# Nanobody design against a Vibrio DUF1488 protein

The starting design was a 124-residue nanobody, modelled with its CDR loops against a largely helical face of a DUF1488 domain-containing protein from Vibrio.

Target: MNQNILFTDQKHWDDSRQCVVFFAQQSGQLIACSASLSLLSQLDHQTLSSEKQALEAFQRVQFDLEELAEQAIEDEAFSPSGEIDLG

Starting nanobody: QVQLQESGGGLVQAGESLRLSCAASGGTSRLFEMGWFRQAPGKEREFVASIYVRSGRSYAMDFVKGRFTISRDNSKNTLYLQMNSLKPEDTAVYYCAAAKYFAYGNTEGGYDYWGQGTQVTVSS

In silico complex, binder last:
């Protein structure tokens, strides 16, 4: 059975955690992945300070974030709640 | 282990161009990021440019922006640095580096593998 990890189109800003949340799917299960404003800023090589800027940066760096999330899932680096926190 | 070997350095006159190559071998399928650093005599090694291996997105420091272009040929596992409009202050040993994970801060501490370096000398 092929256990490919796929990413959905779903994403949102979490203001309390100051991160973008996006979703992977593996074997029919959704896995929440989060990327902090700081991580987005470093991947994008830009200073980011708002929800709008974070979501725009996410679009630019989405491929790199998905690669990092895929690696974390393969390494089974889940939080206690079953999520992937990329930092 | 990933092994990196730089080539293409040499002596050139100011205003001329050079292209550096870095051949990567070993377990390169897990590399996330590759980059170029340089070290002038008596100075600390400094970050020049980097590229994300799979996406191809790249970044270069302001002091070389517009003059240096980083690129990678995935089929040959080779990283390039095209250096145009060279200046005497570009004189340094240039190092190829690679990371398995995201290299926070573009510092040498974020890179796992290093080449031995290639000398670039730019005369006036």
């Amino acid at each position: 059975m092929n256990q490919n990890i796929l990413f959905t189109d779903q994403k949102h800003w979490d203001d309390s955690r100051q991160c973008v949340v996006f979703f992977a799917q593996q074997s029919g299960q959704l896995i929440a992945c989060s990327a902090s404003l700081s991580l987005l800023s470093q991947l994008d090589h830009q200073t980011l300070s708002s929800e709008k800027q974070a979501l725009e940066a996410f679009q630019r760096v989405q491929f790199d974030l998905e690669e990092l999330a895929e690696q974390a899932i393969e390494d089974e680096a889940f939080s206690p709640s079953g999520e992937i926190d990329l930092g | 282990q990933v092994q990196l070997q730089e080539s293409g350095g040499g002596l050139v006159q100011a205003g001329e161009s050079l292209r550096l190559s870095c051949a990567a071998s070993g377990g390169t399928s897990r590399l996330f990021e590759m980059g170029w650093f340089r070290q002038a005599p008596g100075k600390e090694r400094e970050f020049v440019a980097s590229i994300y291996v799979r996406s191809g997105r790249s970044y270069a420091m302001d002091f070389v922006k517009g003059r240096f272009t980083i690129s990678r040929d995935n089929s040959k596992n080779t990283l390039y640095l095209q250096m145009n409009s060279l200046k005497p202050e570009d004189t340094a040993v240039y190092y190829c580096a690679a990371a398995k994970y995201f290299a926070y801060g573009n510092t040498e501490g974020g890179y796992d593998y290093w080449g031995q370096g290639t000398q670039v000398t730019v005369s006036s």

All structures and binding effects here were computed and would need experiments to confirm them. Numbering is sequential along each chain, not by an antibody scheme.

In CDR1, F32 lay against target L43, D64, E67 and L68. From CDR2, Y52 and R57 hydrogen-bonded to the target's L43 backbone, S55 and R57 engaged its D64, R54 paired with its E70, and Y59 rested on its H45. In CDR3, F102 covered target L39, Q42, L43 and L68, while Y104 and G105 met target Q42.

1. Y52R/G105L was expected to help and became the running best. Binder R52 kept the tyrosine's hydrogen bonds to target L43 and H45 and added a salt bridge to D64, while binder R57 switched from target D64 to D44. Binder position 105 lost its backbone hydrogen bond to target Q42, and R54 its bridge to target E70. Neither mutation could be credited alone.

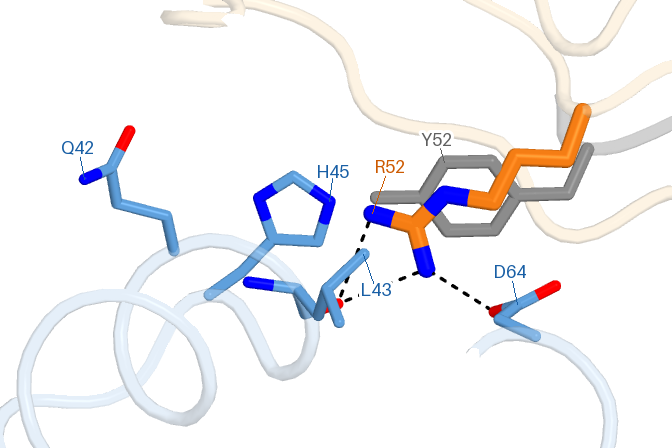
Y52R, with the old side chain gray, the new one orange, and target Q42, L43, H45 and D64 blue. The close-ups each come from a single predicted structure, whose polar contacts are dashed; some don't hold up in repeat predictions, and the text doesn't count them.

2. F32Y was expected to hurt badly. The phenylalanine had sat against target L43, D64, E67 and L68, and with tyrosine the nanobody could not be placed reliably. The site probably lacked room or a suitable partner for the added hydroxyl.

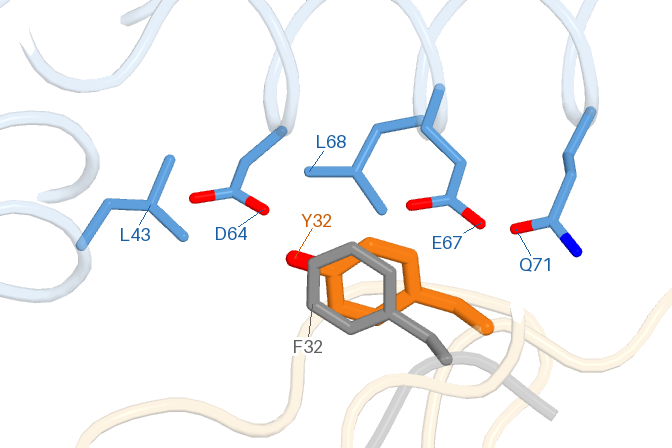
F32Y beside target L43, D64, E67, L68 and Q71.

3. F102I left the modelled interaction about the same and was not kept. The ring had touched target L39, Q42, L43 and L68, whereas isoleucine reached only L39. The broader aromatic coverage apparently added little.

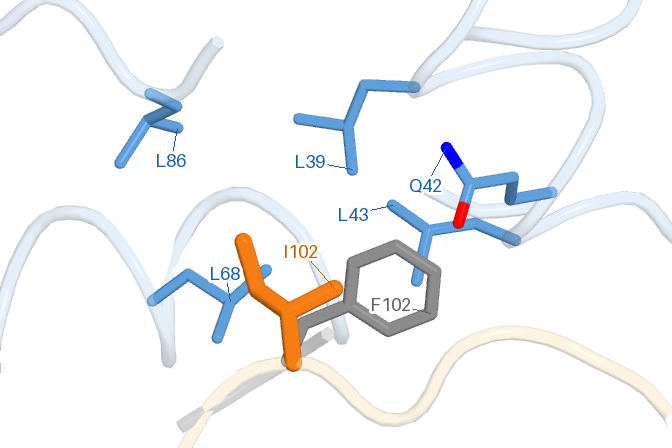
F102I with target L39, Q42, L43, L68 and L86.

4. R30T/F102Y was expected to be a much weaker binder. It removed binder R30's salt bridge to target D75 and added a hydroxyl to a ring facing target leucines. No dependable pose emerged, and either change could have been responsible.

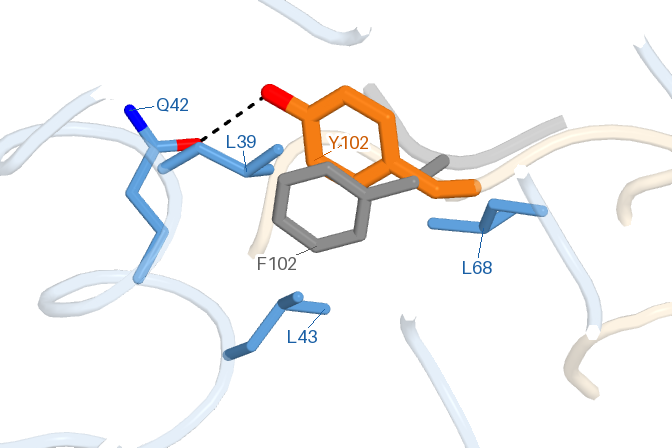
F102Y near target L39, Q42, L43 and L68.

5. With S55L/Y104A, the modelled interaction got weaker. Binder S55 had touched target F63 and hydrogen-bonded to D64, a bond leucine's side chain cannot make, while alanine removed the ring that had leaned on target Q42. The variant's placement was uncertain, so both explanations remained tentative.

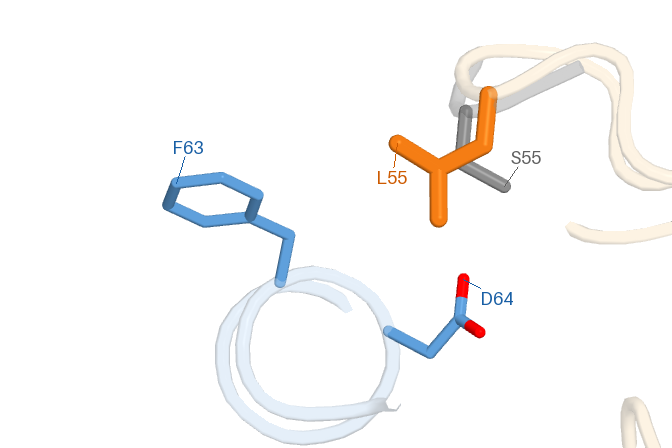
S55L alongside target F63 and D64.

6. R54Y/F102W was expected to hurt severely. Binder R54 had lain along target F63 and E67, and F102 on the target's leucine patch. No convincing complex formed, perhaps because the larger rings fitted poorly or because a positive charge was lost beside an acidic helix.

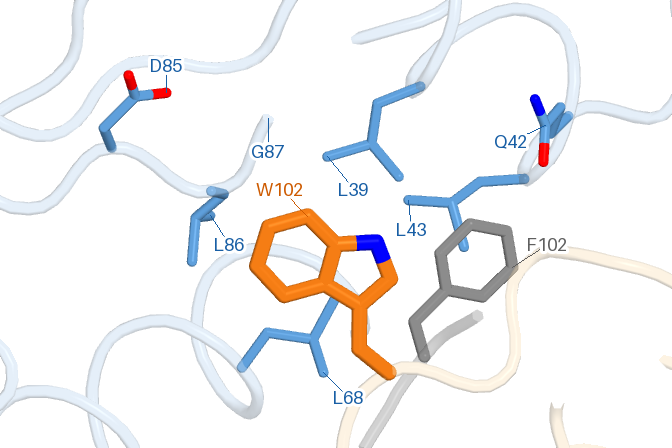
F102W with target L39, Q42, L43, L68 and L86.

7. F32N/Y101R made the modelled interaction far weaker. Asparagine removed the ring against target L43 and L68, and arginine replaced a tyrosine that had hydrogen-bonded to target D75. Arginine might in principle have paired with that acid, but there was no trustworthy pose to inspect.

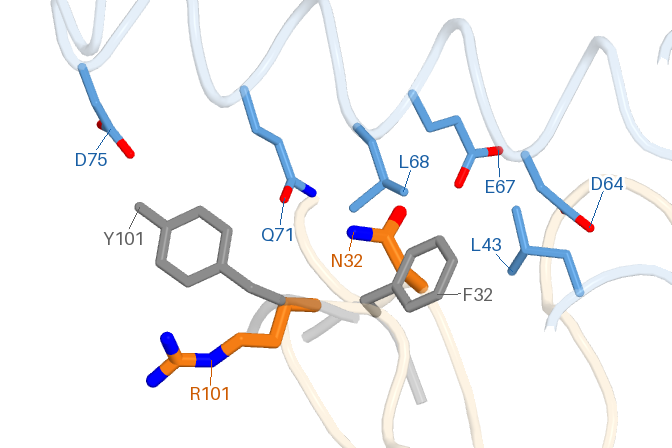
F32N/Y101R among target L43, D64, E67, L68, Q71 and D75.

8. R52Y/K100S was expected to be a much stronger binder and became the running best, retaining L105. The restored tyrosine packed against target D64 in place of the salt bridge and kept the hydrogen bonds to target L43 and H45. Binder K100 had only grazed target Q71, and serine made no lasting contact.

The nanobody also shifted: its R57 returned from target D44 to the L43 backbone and V61, its F47 reached target H45, and its R30 released target D75. Binder Y104 now covered the target's leucine patch. Removing the lysine may have let CDR3 settle differently, although the two mutations were not separated.

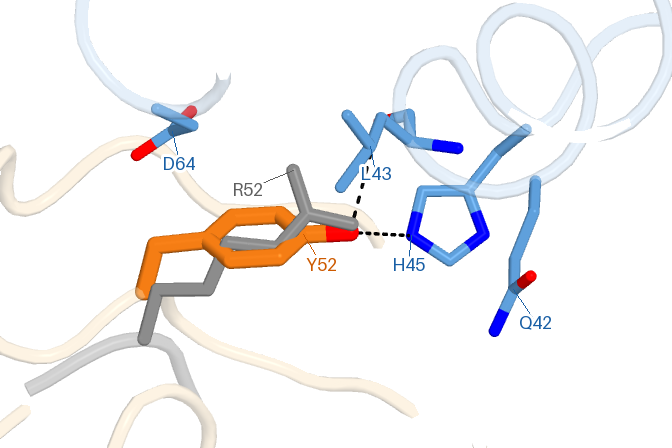
R52Y beside target Q42, L43, H45 and D64.

9. F32L/G110S was expected to hurt greatly. Binder F32 had contacted target L43, D64 and L68, G110 had just brushed target Q42, and the variant had no well-defined placement. Leucine may have been a poor substitute for a flat ring, or the loop may have needed glycine's flexibility.

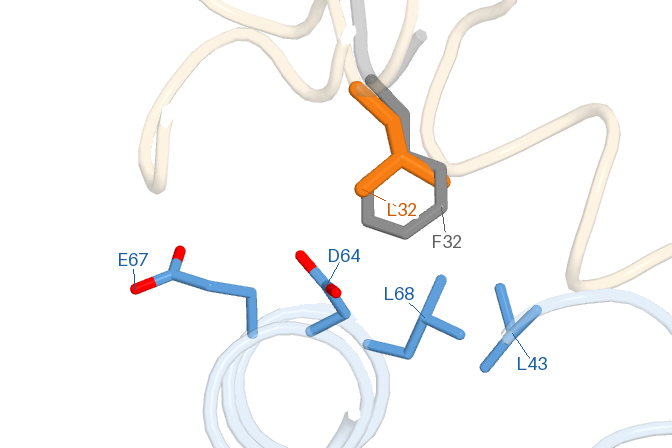
F32L with target L43, D64, E67 and L68.

10. Y104D weakened the modelled interaction. The tyrosine had spanned target L39, Q42, L43 and L68 and hydrogen-bonded to Q42, whereas aspartate only skimmed Q42. Binder L105 also lost target L68 and Q71. A short, charged side chain presumably suited this greasy surface poorly, and new contacts elsewhere did not compensate.

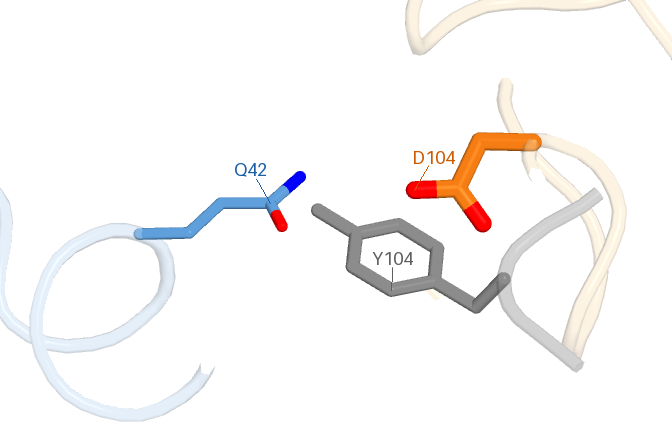
Y104D near target Q42, with the old binder superposed on the new pose.

11. F32E/R57I was expected to be a far weaker binder. It put a carboxylate where the ring had met target leucines and acids, and removed binder R57's bonds to target D64 and the L43 backbone. Charge repulsion and lost pairing were both plausible causes, but the pose was unresolved.

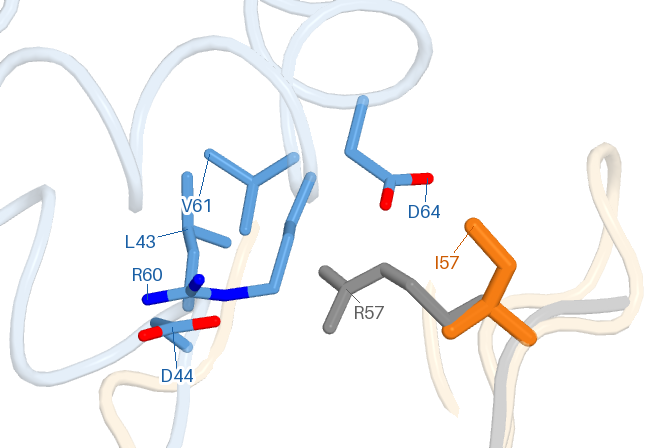
R57I with target L43, D44, R60, V61 and D64, the variant superposed on the earlier pose.

12. Y101P was expected to help and was carried into the running best. The tyrosine had hydrogen-bonded to target E67 and touched E67, L68 and Q71, while proline kept only Q71. Elsewhere, binder R30 gained a hydrogen bond to target Q71, R54 regained target E70, and L105 traded target Q71 and A72 for L39. Proline's own contacts did not explain the gain; it may have held the loop in a favorable shape.

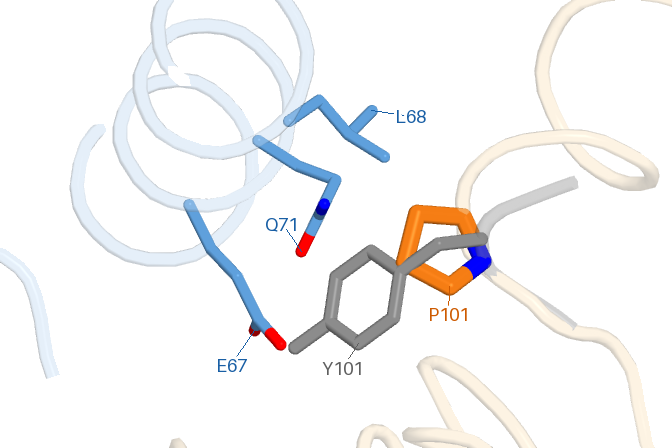
Y101P beside target E67, L68 and Q71.

13. With F32N alone, the modelled interaction got much weaker. The ring's contacts with target L43, D64, E67 and L68 gave way to an uncertain pose. A small amide probably could not replace that broad nonpolar surface.

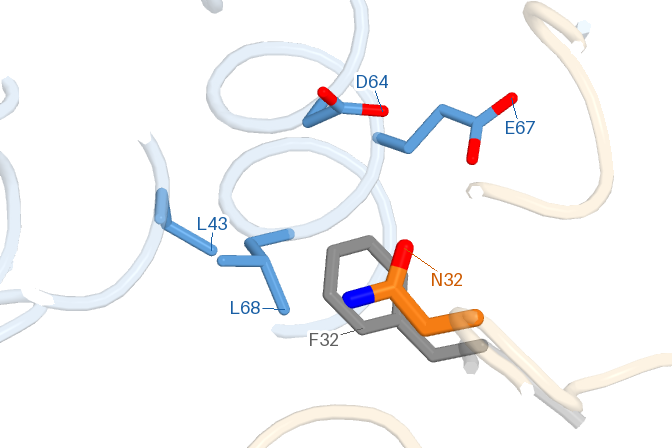
F32N with target L43, D64, E67 and L68.

14. S55I/Y104F was expected to hurt substantially. Each mutation removed a hydroxyl: binder S55 had hydrogen-bonded to target D64, and Y104 to the target's L43 backbone. No reliable complex emerged, which could have reflected either loss or crowding by the branched isoleucine.

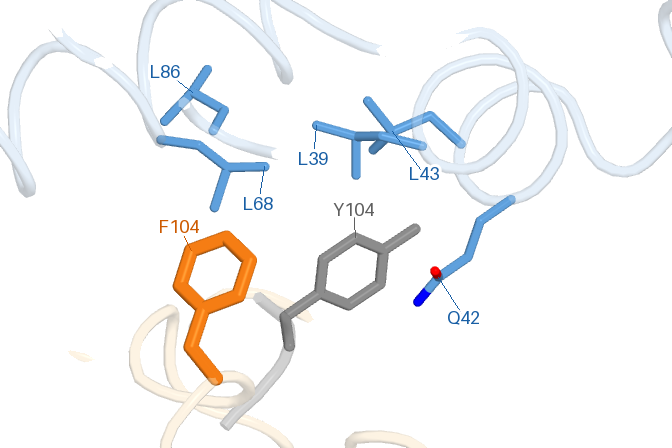
Y104F among target L39, Q42, L43, L68 and L86, the variant superposed on the earlier pose.

15. P101R/N106Y was expected to be a much weaker binder. Arginine lost proline's contact with target Q71, while previously unengaged position 106 gained hydrogen bonds to target H45 and the Q42 backbone. The nanobody shifted, and its Y104 came off target L43 and L68. That lost packing may have outweighed the new bonds.

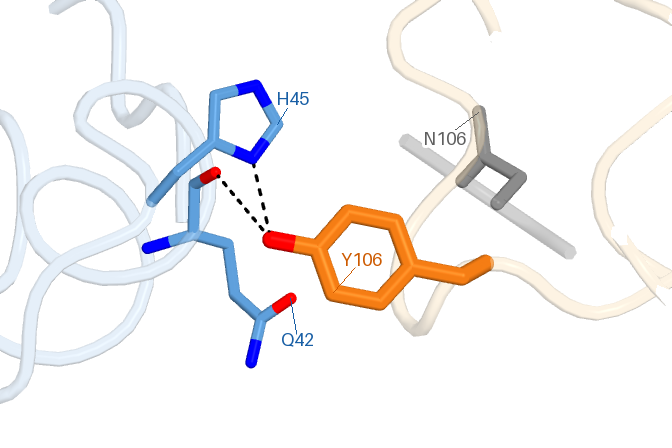
N106Y near target Q42 and H45, with the old binder superposed on the new pose.

16. R54L/Y59Q sharply weakened the modelled interaction. Leucine kept contact with target E67 but lost F63 and the E70 salt bridge, while glutamine still touched target H45. The pose moved, and binder L105 left target L39 and L68. Either mutation could have driven the shift.

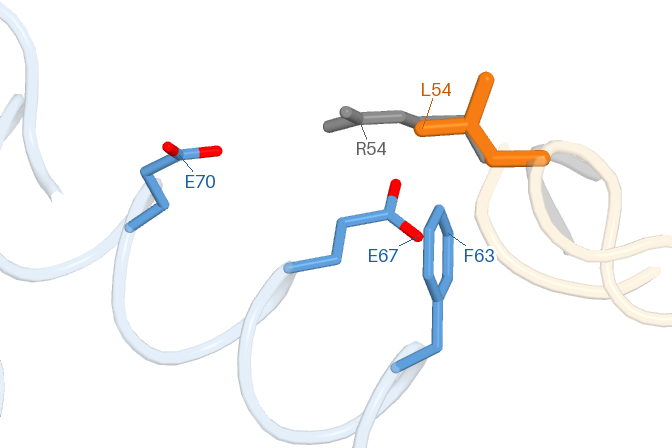
R54L beside target F63, E67 and E70.

The best design overall was variant 12, which carried K100S/Y101P/G105L relative to the start and was expected to be a much stronger binder than that original.

Final nanobody: QVQLQESGGGLVQAGESLRLSCAASGGTSRLFEMGWFRQAPGKEREFVASIYVRSGRSYAMDFVKGRFTISRDNSKNTLYLQMNSLKPEDTAVYYCAAASPFAYLNTEGGYDYWGQGTQVTVSS

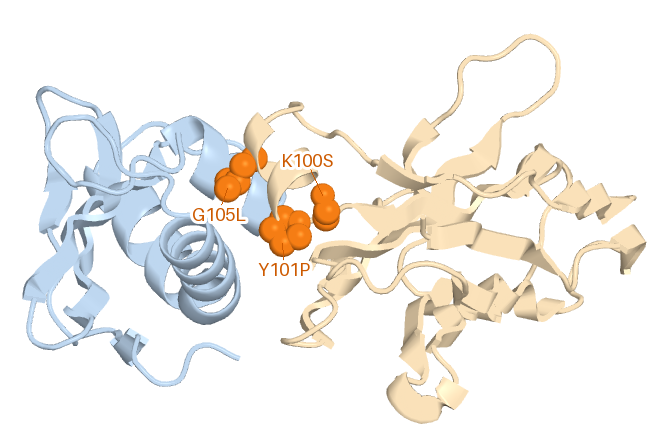
The final complex, with the target pale blue, the binder pale orange, and side chains changed from the start as orange spheres.

The predictions favored a binder that covered the target's L39, L43 and L68 with nonpolar surface and met the neighboring acids with polar partners. Binder position 32 most clearly wanted phenylalanine, since tyrosine and asparagine were each expected to hurt badly on their own. Tyrosine suited binder position 104, combining packing with a hydrogen bond to the target backbone, and proline was preferred to tyrosine at 101. Binder S100 and L105 belonged to the favored loop, though neither was tested alone.

In CDR2, the favored arrangement kept Y52 and Y59 at target H45, a small S55 and a positive R57 at target D64, and R54 at target E70, with the caveat that these positions were only changed in double mutants. The predictions argued against an acid on the leucine patch and, less directly, against bulky aliphatic residues at binder position 55 or new peripheral contacts made at the expense of central packing.